User: A lone aspartate lies among the greasy side chains on the strands of this site. It belongs to a tail terminator from Actinomycetes, and the binder is a nanobody.

Target: MNLAAVMDEVGSKLEKVPGLRVRAYNADSVAPPAAIVLLPEEITYDETYARGSDSMTLIVDVLVGKASDRASRTTLAEYADGSGVKSIKRTVDNSDSNRYRSCDTVTVRKCEFPVASMGGIEYLMASFHVDITGPGA

Starting nanobody: EVQLVESGGGLVQAGGSLGLSCSASGLTSSPIAMGWYRQAPGKQREFVARILNTGLMVYADTVKGRFTISRDNAKNTVYLQMNSLKPEDTAVYYCSSHLPFRPPYWGQGTLVTVSS

Predicted structure:
């Protein structure tokens, strides 16, 4: 499984979310709302018995906006919803109408709400765990 | 050869404080993020905190207000200041370094034990 190709393809799907900026790791600054795609916490080789399938979990951090902004809570809820035009899960999950060329399956399994801050300012964030399977090396 | 070396673990009483550090060597490029994870016996590894190259600091809800992550960019060193420690914070703490287009590097871990 080509990690760079998978990350680029996930980023391309995320770019379709209205108003969401997708940032590469080299962004000079983060301007909410923005998605930051991080490489996996872990890669598991040979996930399926005797088939040589790889699996990994990408982390997609969505920085929504300042916690003090009233609109930020509504937007956070829209990103975290399992459906809707702003849903991260709906946008990223593979399906017959949302195929991936770089991997076999893509599933958002978990959404967490960590505490985020920068420059002494609190931000609302949703952190998505994206499970990916693909052909083994 | 990339190495992450954690230090600062030990035994501390509940309500106490402890500072961890992690020095990274052998990195050929700047990491997107550096962070801390922990694993208690019989549990899965869990996220604690990370700091992105943009300066964004991200904390698990369970450590909110008690833990502070920081870094020294010149030394490729990340720190975790842990205050108001609870027995539930007992775990092996692992440093991580997240680079583009590869799996994260991990340290070997440092044990933190919080006694009642």
């Amino acid at each position: 499984m080509n990690l760079a190709a998978v990350m680029d393809e996930v980023g391309s799907k995320l770019e379709k979310v209205p108003g969401l900026r997708v940032r590469a790791y080299n962004a000079d600054s983060v301007a909410p709302p923005a998605a930051i795609v991080l490489l996996p916490e872990e890669i598991t080789y040979d996930e399926t018995y005797a088939r040589g399938s790889d699996s990994m979990t990408l982390i997609v951090d969505v920085l929504v906006g300042k916690a003090s902004d009233r609109a930020s809570r509504t937007t956070l809820a829209e990103y975290a919803d399992g459906s809707g035009v702003k849903s991260i899960k709906r946008t990223v999950d593979n399906s017959d109408s949302n195929r991936y060329r770089s991997c076999d399956t893509v599933t958002v399994r978990k959404c967490e709400f960590p505490v985020a801050s920068m420059g002494g300012i609190e931000y609302l964030m949703a952190s998505f765990h994206v499970d990916i399977t693909g052909p083994g090396a | 050869e990339v190495q992450l070396v954690e230090s600062g673990g030990g035994l501390v009483q509940a309500g106490g404080s402890l500072g961890l550090s992690c020095s990274a060597s052998g990195l050929t490029s700047s990491p997107i993020a550096m962070g801390w994870y922990r694993q208690a016996p019989g549990k899965q590894r869990e996220f604690v905190a990370r700091i992105l190259n943009t300066g964004l600091m991200v904390y698990a809800d369970t450590v909110k207000g008690r833990f502070t992550i920081s870094r020294d960019n010149a030394k490729n060193t990340v720190y975790l200041q842990m205050n108001s420690l609870k027995p539930e914070d007992t775990a092996v703490y692992y440093c991580s370094s997240h680079l583009p287009f590869r799996p994260p590097y991990w340290g070997q871990g440092t044990l933190v034990t919080v006694s009642s």

How do they meet?

Reply: All structures and outcomes here are computed, not measured. Numbering runs sequentially along each chain, without an antibody scheme. The nanobody's CDR2 lies against the target's strands, where Asp61 sits, while CDR3 reaches a helix and neighbouring loops.

User: In the nanobody, CDR2's Asn53 grazes target Tyr25, and CDR3's Phe101 packs against target Ala4, Met7 and Tyr25. If we make Asn53Ile + Phe101Tyr, do we lose predicted affinity?

Reply: No, we gain it, and this mutant becomes the parent sequence. Ile53 brushes Tyr25 and Ala27, while Tyr101 packs against Ala4, Met7 and Asp8 and hydrogen-bonds to Asp8. The substitutions come together, so neither can be credited alone.

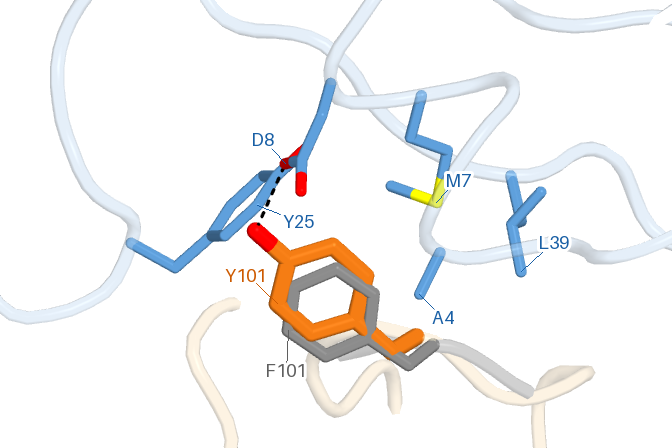
Phe101Tyr near target Ala4, Met7, Asp8 and Tyr25, with the old side chain gray, the new one orange and target residues blue. Each close-up shows one of several predicted models, with close polar atoms joined by dashes; the description keeps to bonds found in a majority of the models.

User: CDR3's Pro100 rests on target Tyr25. Determine whether predicted binding rises after Pro100Phe.

Reply: No, it stays flat, so we keep the parent sequence. Phenylalanine rests on the same tyrosine, apparently trading one contact for its equivalent.

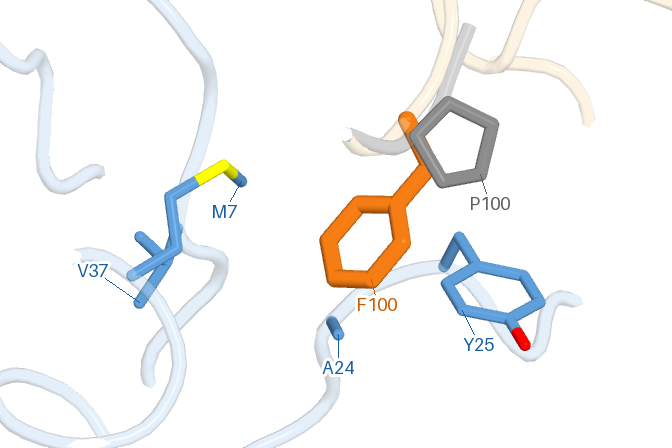
Pro100Phe near target Met7 and Tyr25.

User: CDR2's Thr54 touches target Ser29 and Val30. Does Thr54Phe leave modelled binding unchanged?

Reply: No, it goes up, and the substitution joins the parent sequence. Phe54 packs against Val30, Ile36 and Met118, probably covering hydrophobic surface that threonine cannot reach. Elsewhere, nanobody Leu56 gains target Met125, while framework Trp106 loses target Glu41.

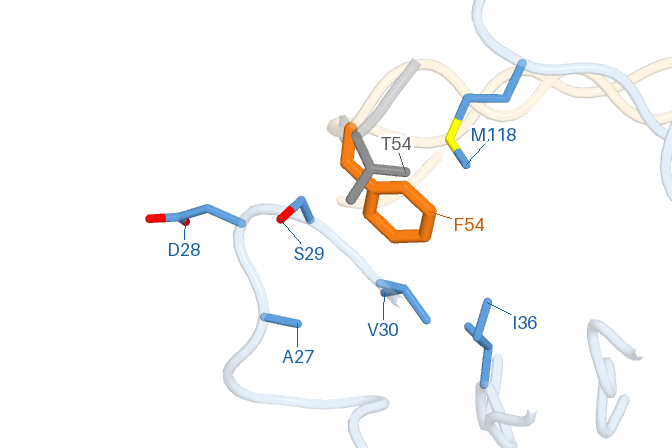
Thr54Phe among target Ser29, Val30, Ile36 and Met118.

User: In CDR2, Arg50 forms a salt bridge with target Asp61, and Tyr59 makes a backbone hydrogen bond with target Val115. Explain whether Arg50Glu + Tyr59Val gains or loses predicted affinity against the parent sequence.

Reply: It loses a great deal and is dropped. The prediction finds no reliable binding arrangement. Placing a negative charge opposite Asp61 is the likely problem, though valine's share cannot be separated.

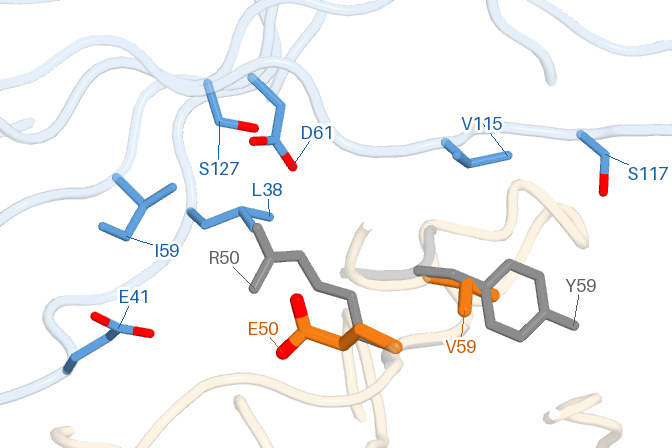
Arg50Glu + Tyr59Val overlaid on the parent sequence's pose, near target Asp61 and Val115.

User: CDR2's Gly55 only skims target Ser117 and Met118. Does Gly55Ser cost predicted affinity?

Reply: No, affinity is kept, and the parent sequence stands. Serine skims the same residues, so its small side chain seems to have little to do.

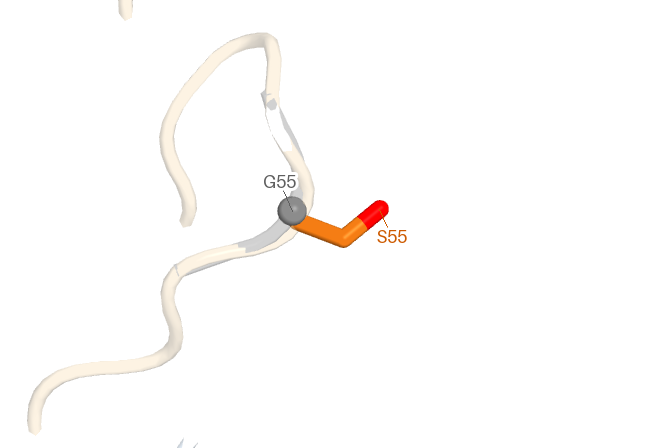
Gly55Ser, with no target residue close enough to draw.

User: CDR3's Arg102 lightly touches target Leu3 and Pro40. Determine whether computed binding rises after Arg102Tyr.

Reply: No, it stays level, and we retain arginine. Tyr102 merely grazes target Leu39. Nanobody His98 gains a hydrogen bond to that residue's backbone, but framework Tyr37 loses its bond to target Glu41, so the shifts may cancel.

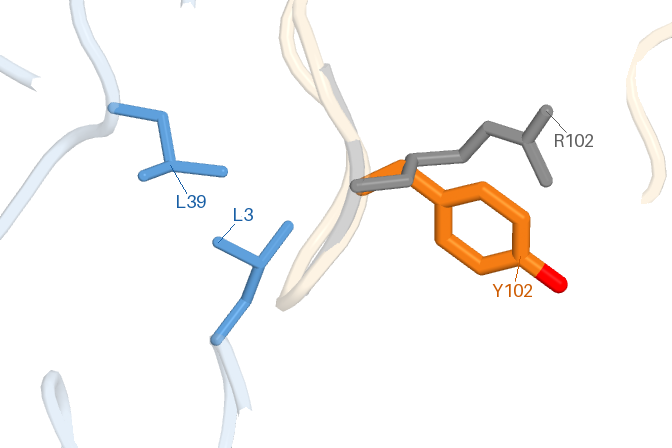
Arg102Tyr near target Leu3 and Leu39.

User: CDR2's Leu56 nestles against target Leu63, Met118 and Met125. Does Leu56Glu leave predicted binding unchanged?

Reply: No, it drops steeply, and the mutant is discarded. No trustworthy pose emerges. Burying a carboxylate among these nonpolar side chains would strip away its water with nothing to compensate, a plausible cause.

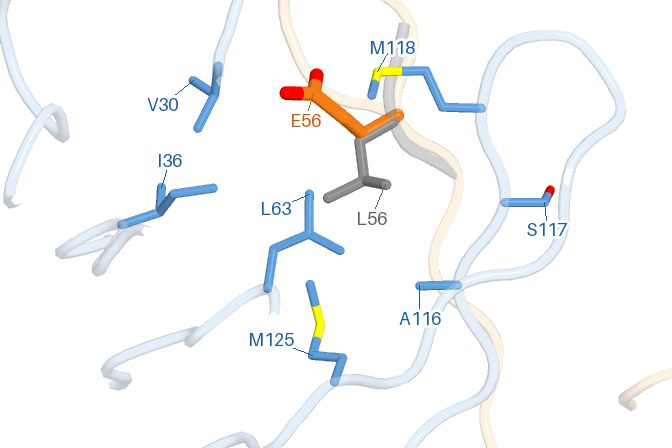
Leu56Glu overlaid on the parent sequence's pose, near target Leu63, Met118 and Met125.

User: With Leu56 in that same cluster, does Leu56Phe gain or lose predicted affinity?

Reply: It loses affinity, though less severely, so leucine stays. Phe56 keeps target Leu63 and Met118 but exchanges Met125 for Tyr123. Being hydrophobic seems insufficient here: leucine's shape probably fits better than a flat ring.

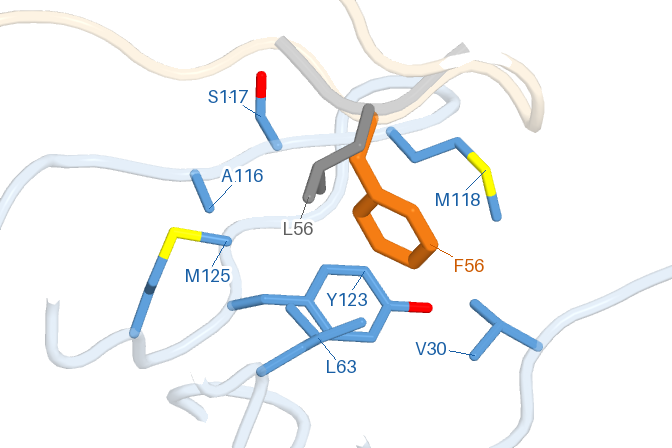
Leu56Phe among target Leu63, Met118, Tyr123 and Met125.

User: CDR2's Met57 pairs backbone to backbone with target Ser117. If we make Met57Leu, do we lose modelled affinity?

Reply: No, it holds, and the parent sequence is unchanged. Leucine makes the same hydrogen bond, which needs only main-chain atoms.

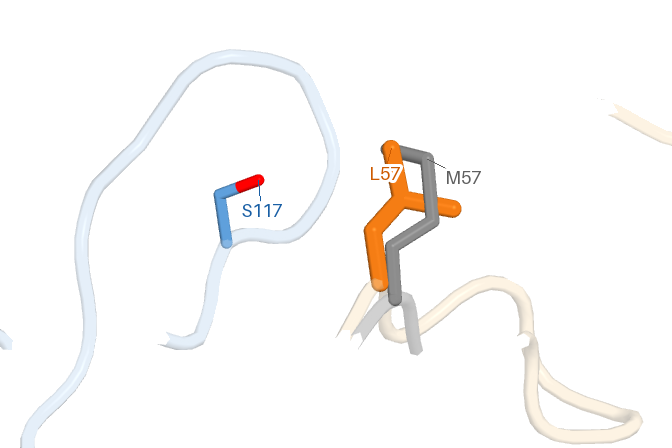
Met57Leu beside target Ser117.

User: Met57Ala trims the side chain at that Ser117 pairing. Determine whether predicted binding rises.

Reply: No, it stays flat, so methionine remains. The backbone bond survives amid some shuffling of other contacts, suggesting that the long side chain contributes little.

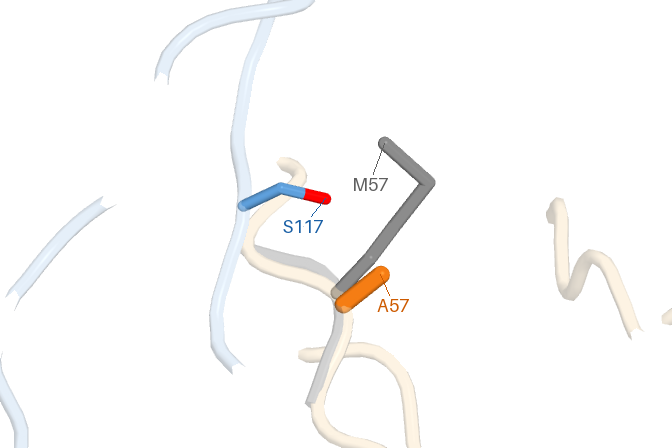
Met57Ala beside target Ser117.

User: In the present parent sequence's model, Pro100 has no consistent target contact. Does Pro100Tyr leave predicted binding unchanged?

Reply: Yes, essentially, and it is not adopted. Tyr100 packs against target Met7 and Tyr25, but nanobody Tyr101 loses Tyr25. The neighbouring rings may simply compete for one surface.

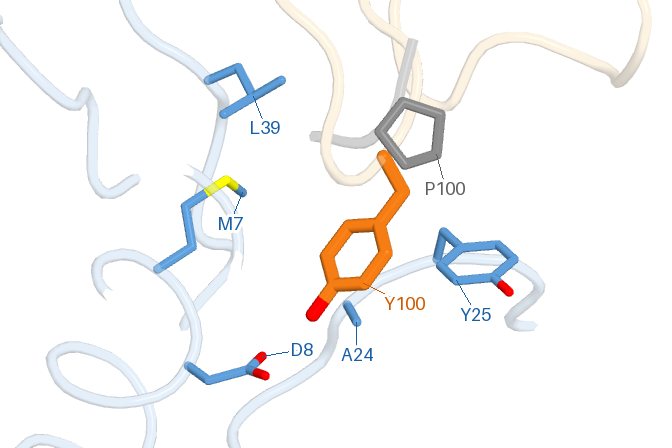
Pro100Tyr near target Met7 and Tyr25.

User: Met57His puts a polar ring at the backbone link to target Ser117. Does this mutant gain or lose predicted affinity?

Reply: Neither; affinity is conserved, and we keep methionine. The backbone bond persists, although nanobody Leu56 loses target Met118. Position 57 appears largely indifferent to its side chain.

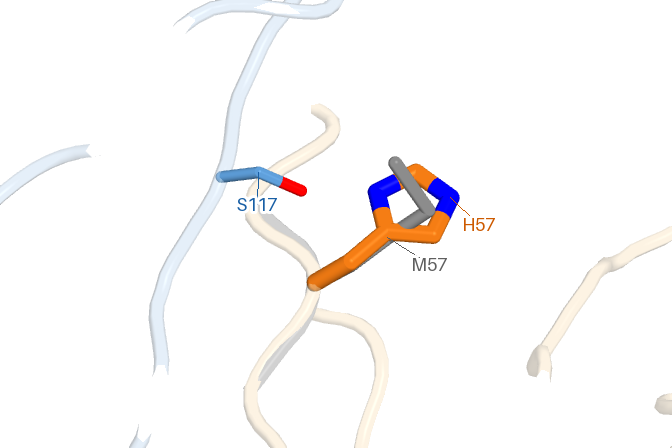
Met57His beside target Ser117.

User: CDR2's Leu52 just brushes target Ile36. If we make Leu52Tyr, do we lose predicted affinity?

Reply: No, we gain it, and this becomes the parent sequence. Tyr52 packs against target Ile36 and Leu38 and hydrogen-bonds to Asp61. Tyrosine probably suits this mixed surface because its ring covers the hydrophobic residues while its hydroxyl reaches the carboxylate.

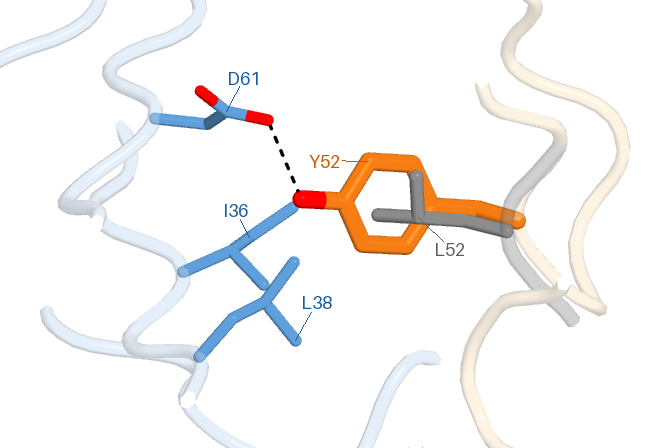
Leu52Tyr against target Ile36, Leu38 and Asp61.

User: Nanobody Tyr101 packs against target Ala4, Met7, Asp8 and Tyr25, and hydrogen-bonds to Asp8. Determine whether computed binding rises after Tyr101Gly.

Reply: No, it stays about the same, and tyrosine is retained. Gly101 only grazes target Leu39, while several other contacts shift. The contacts do not explain why so much can go at no evident cost, but the ring looks dispensable in this background.

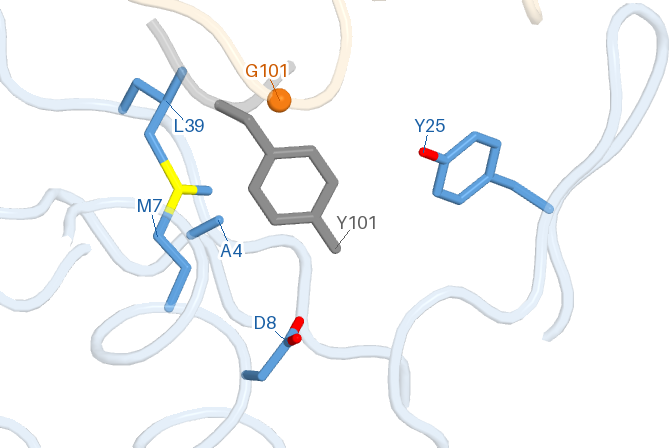
Tyr101Gly near target Ala4, Met7, Asp8 and Tyr25.

User: CDR3's Pro104 sits against target Pro40 and Glu41. Does Pro104Lys leave predicted binding unchanged?

Reply: No, it falls sharply, so proline stays. Lys104 makes only glancing contact with Leu39, Pro40 and Glu41, with no salt bridge. Nanobody Pro103 also loses target Ile43, and Phe54 slips off target Ile36. Proline's rigid ring may both pack here and hold CDR3 in shape.

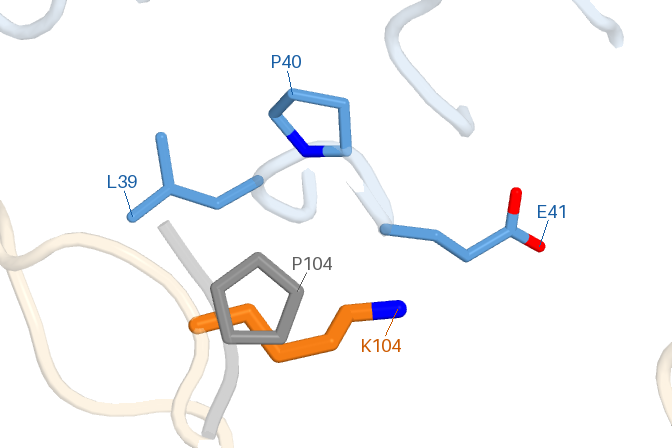
Pro104Lys beside target Leu39, Pro40 and Glu41.

User: CDR1's Ile32 leans on target Tyr25, and nanobody Tyr52 engages target Ile36, Leu38 and Asp61. Explain whether Ile32Val + Tyr52Asn gains or loses predicted affinity.

Reply: It loses heavily and is set aside. Val32 still meets Tyr25, but Asn52 hardly reaches Ile36 and loses Leu38 and Asp61. Nanobody Phe54 leaves Ile36 too. The shorter residue at 52 is the likelier cause, though this pair does not isolate it.

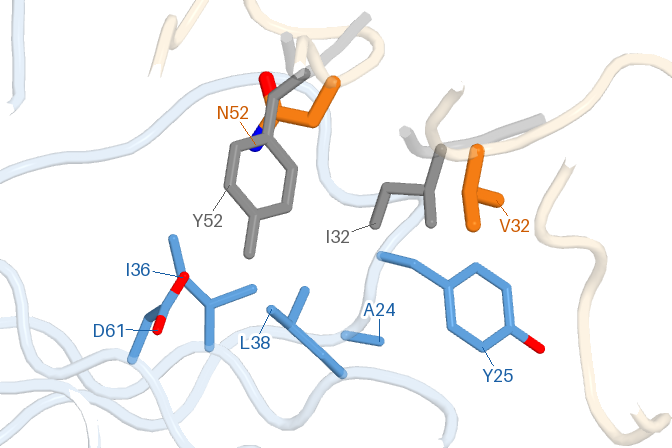
Ile32Val + Tyr52Asn near target Tyr25, Ile36, Leu38 and Asp61.

User: Nanobody Ile32 contacts target Tyr25, and Tyr59 pairs with target Val115's backbone. If we make Ile32Tyr + Tyr59Arg, do we lose predicted affinity?

Reply: No, affinity is kept, and the parent sequence stands. Tyr32 spreads over Tyr25, Asn26 and Ile36, while Arg59 preserves the backbone bond. Nanobody Leu56 loses target Met125, which might offset the added packing.

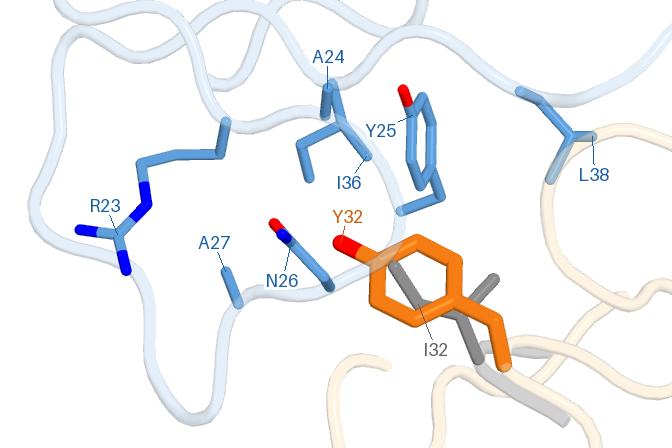
Ile32Tyr near target Tyr25, Asn26 and Ile36.

User: Which design comes out best overall?

Reply: The one carrying Leu52Tyr + Asn53Ile + Thr54Phe + Phe101Tyr. It has a confidently modelled interface and is predicted to bind far better than the starting nanobody.

Final nanobody: EVQLVESGGGLVQAGGSLGLSCSASGLTSSPIAMGWYRQAPGKQREFVARIYIFGLMVYADTVKGRFTISRDNAKNTVYLQMNSLKPEDTAVYYCSSHLPYRPPYWGQGTLVTVSS

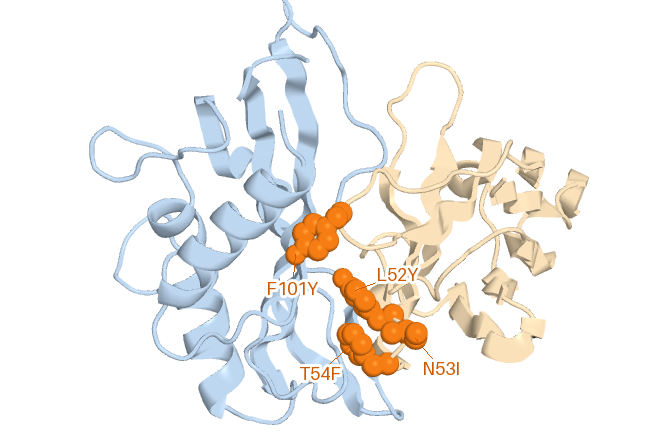
The final complex, with the target pale blue, the nanobody pale orange and the side chains that differ from the start as orange spheres.

User: What does this target want from a binder?

Reply: The predictions favor a well-fitted CDR2 on the target's strands. That means tyrosine at 52 to cover target Ile36 and Leu38 and bond to Asp61, phenylalanine at 54 over target Val30 and Ile36, and leucine at 56 against target Leu63, Met118 and Met125. Arginine at 50, paired with Asp61, also looks worth keeping, though it is never changed alone. In CDR3, they favor proline at 104 against target Pro40 and Glu41.

Nanobody positions 57 and 59 bond through their backbones, and 57 accepts varied side chains. The substitutions at 55, 100 and 102 make little predicted difference, as does removing the ring at 101, so more contacts need not mean a better design.

The predictions argue against glutamate or phenylalanine at 56 and lysine at 104. On the less direct evidence of paired substitutions, they also disfavor an acid at 50 and a short polar residue at 52, both facing the target's Asp61.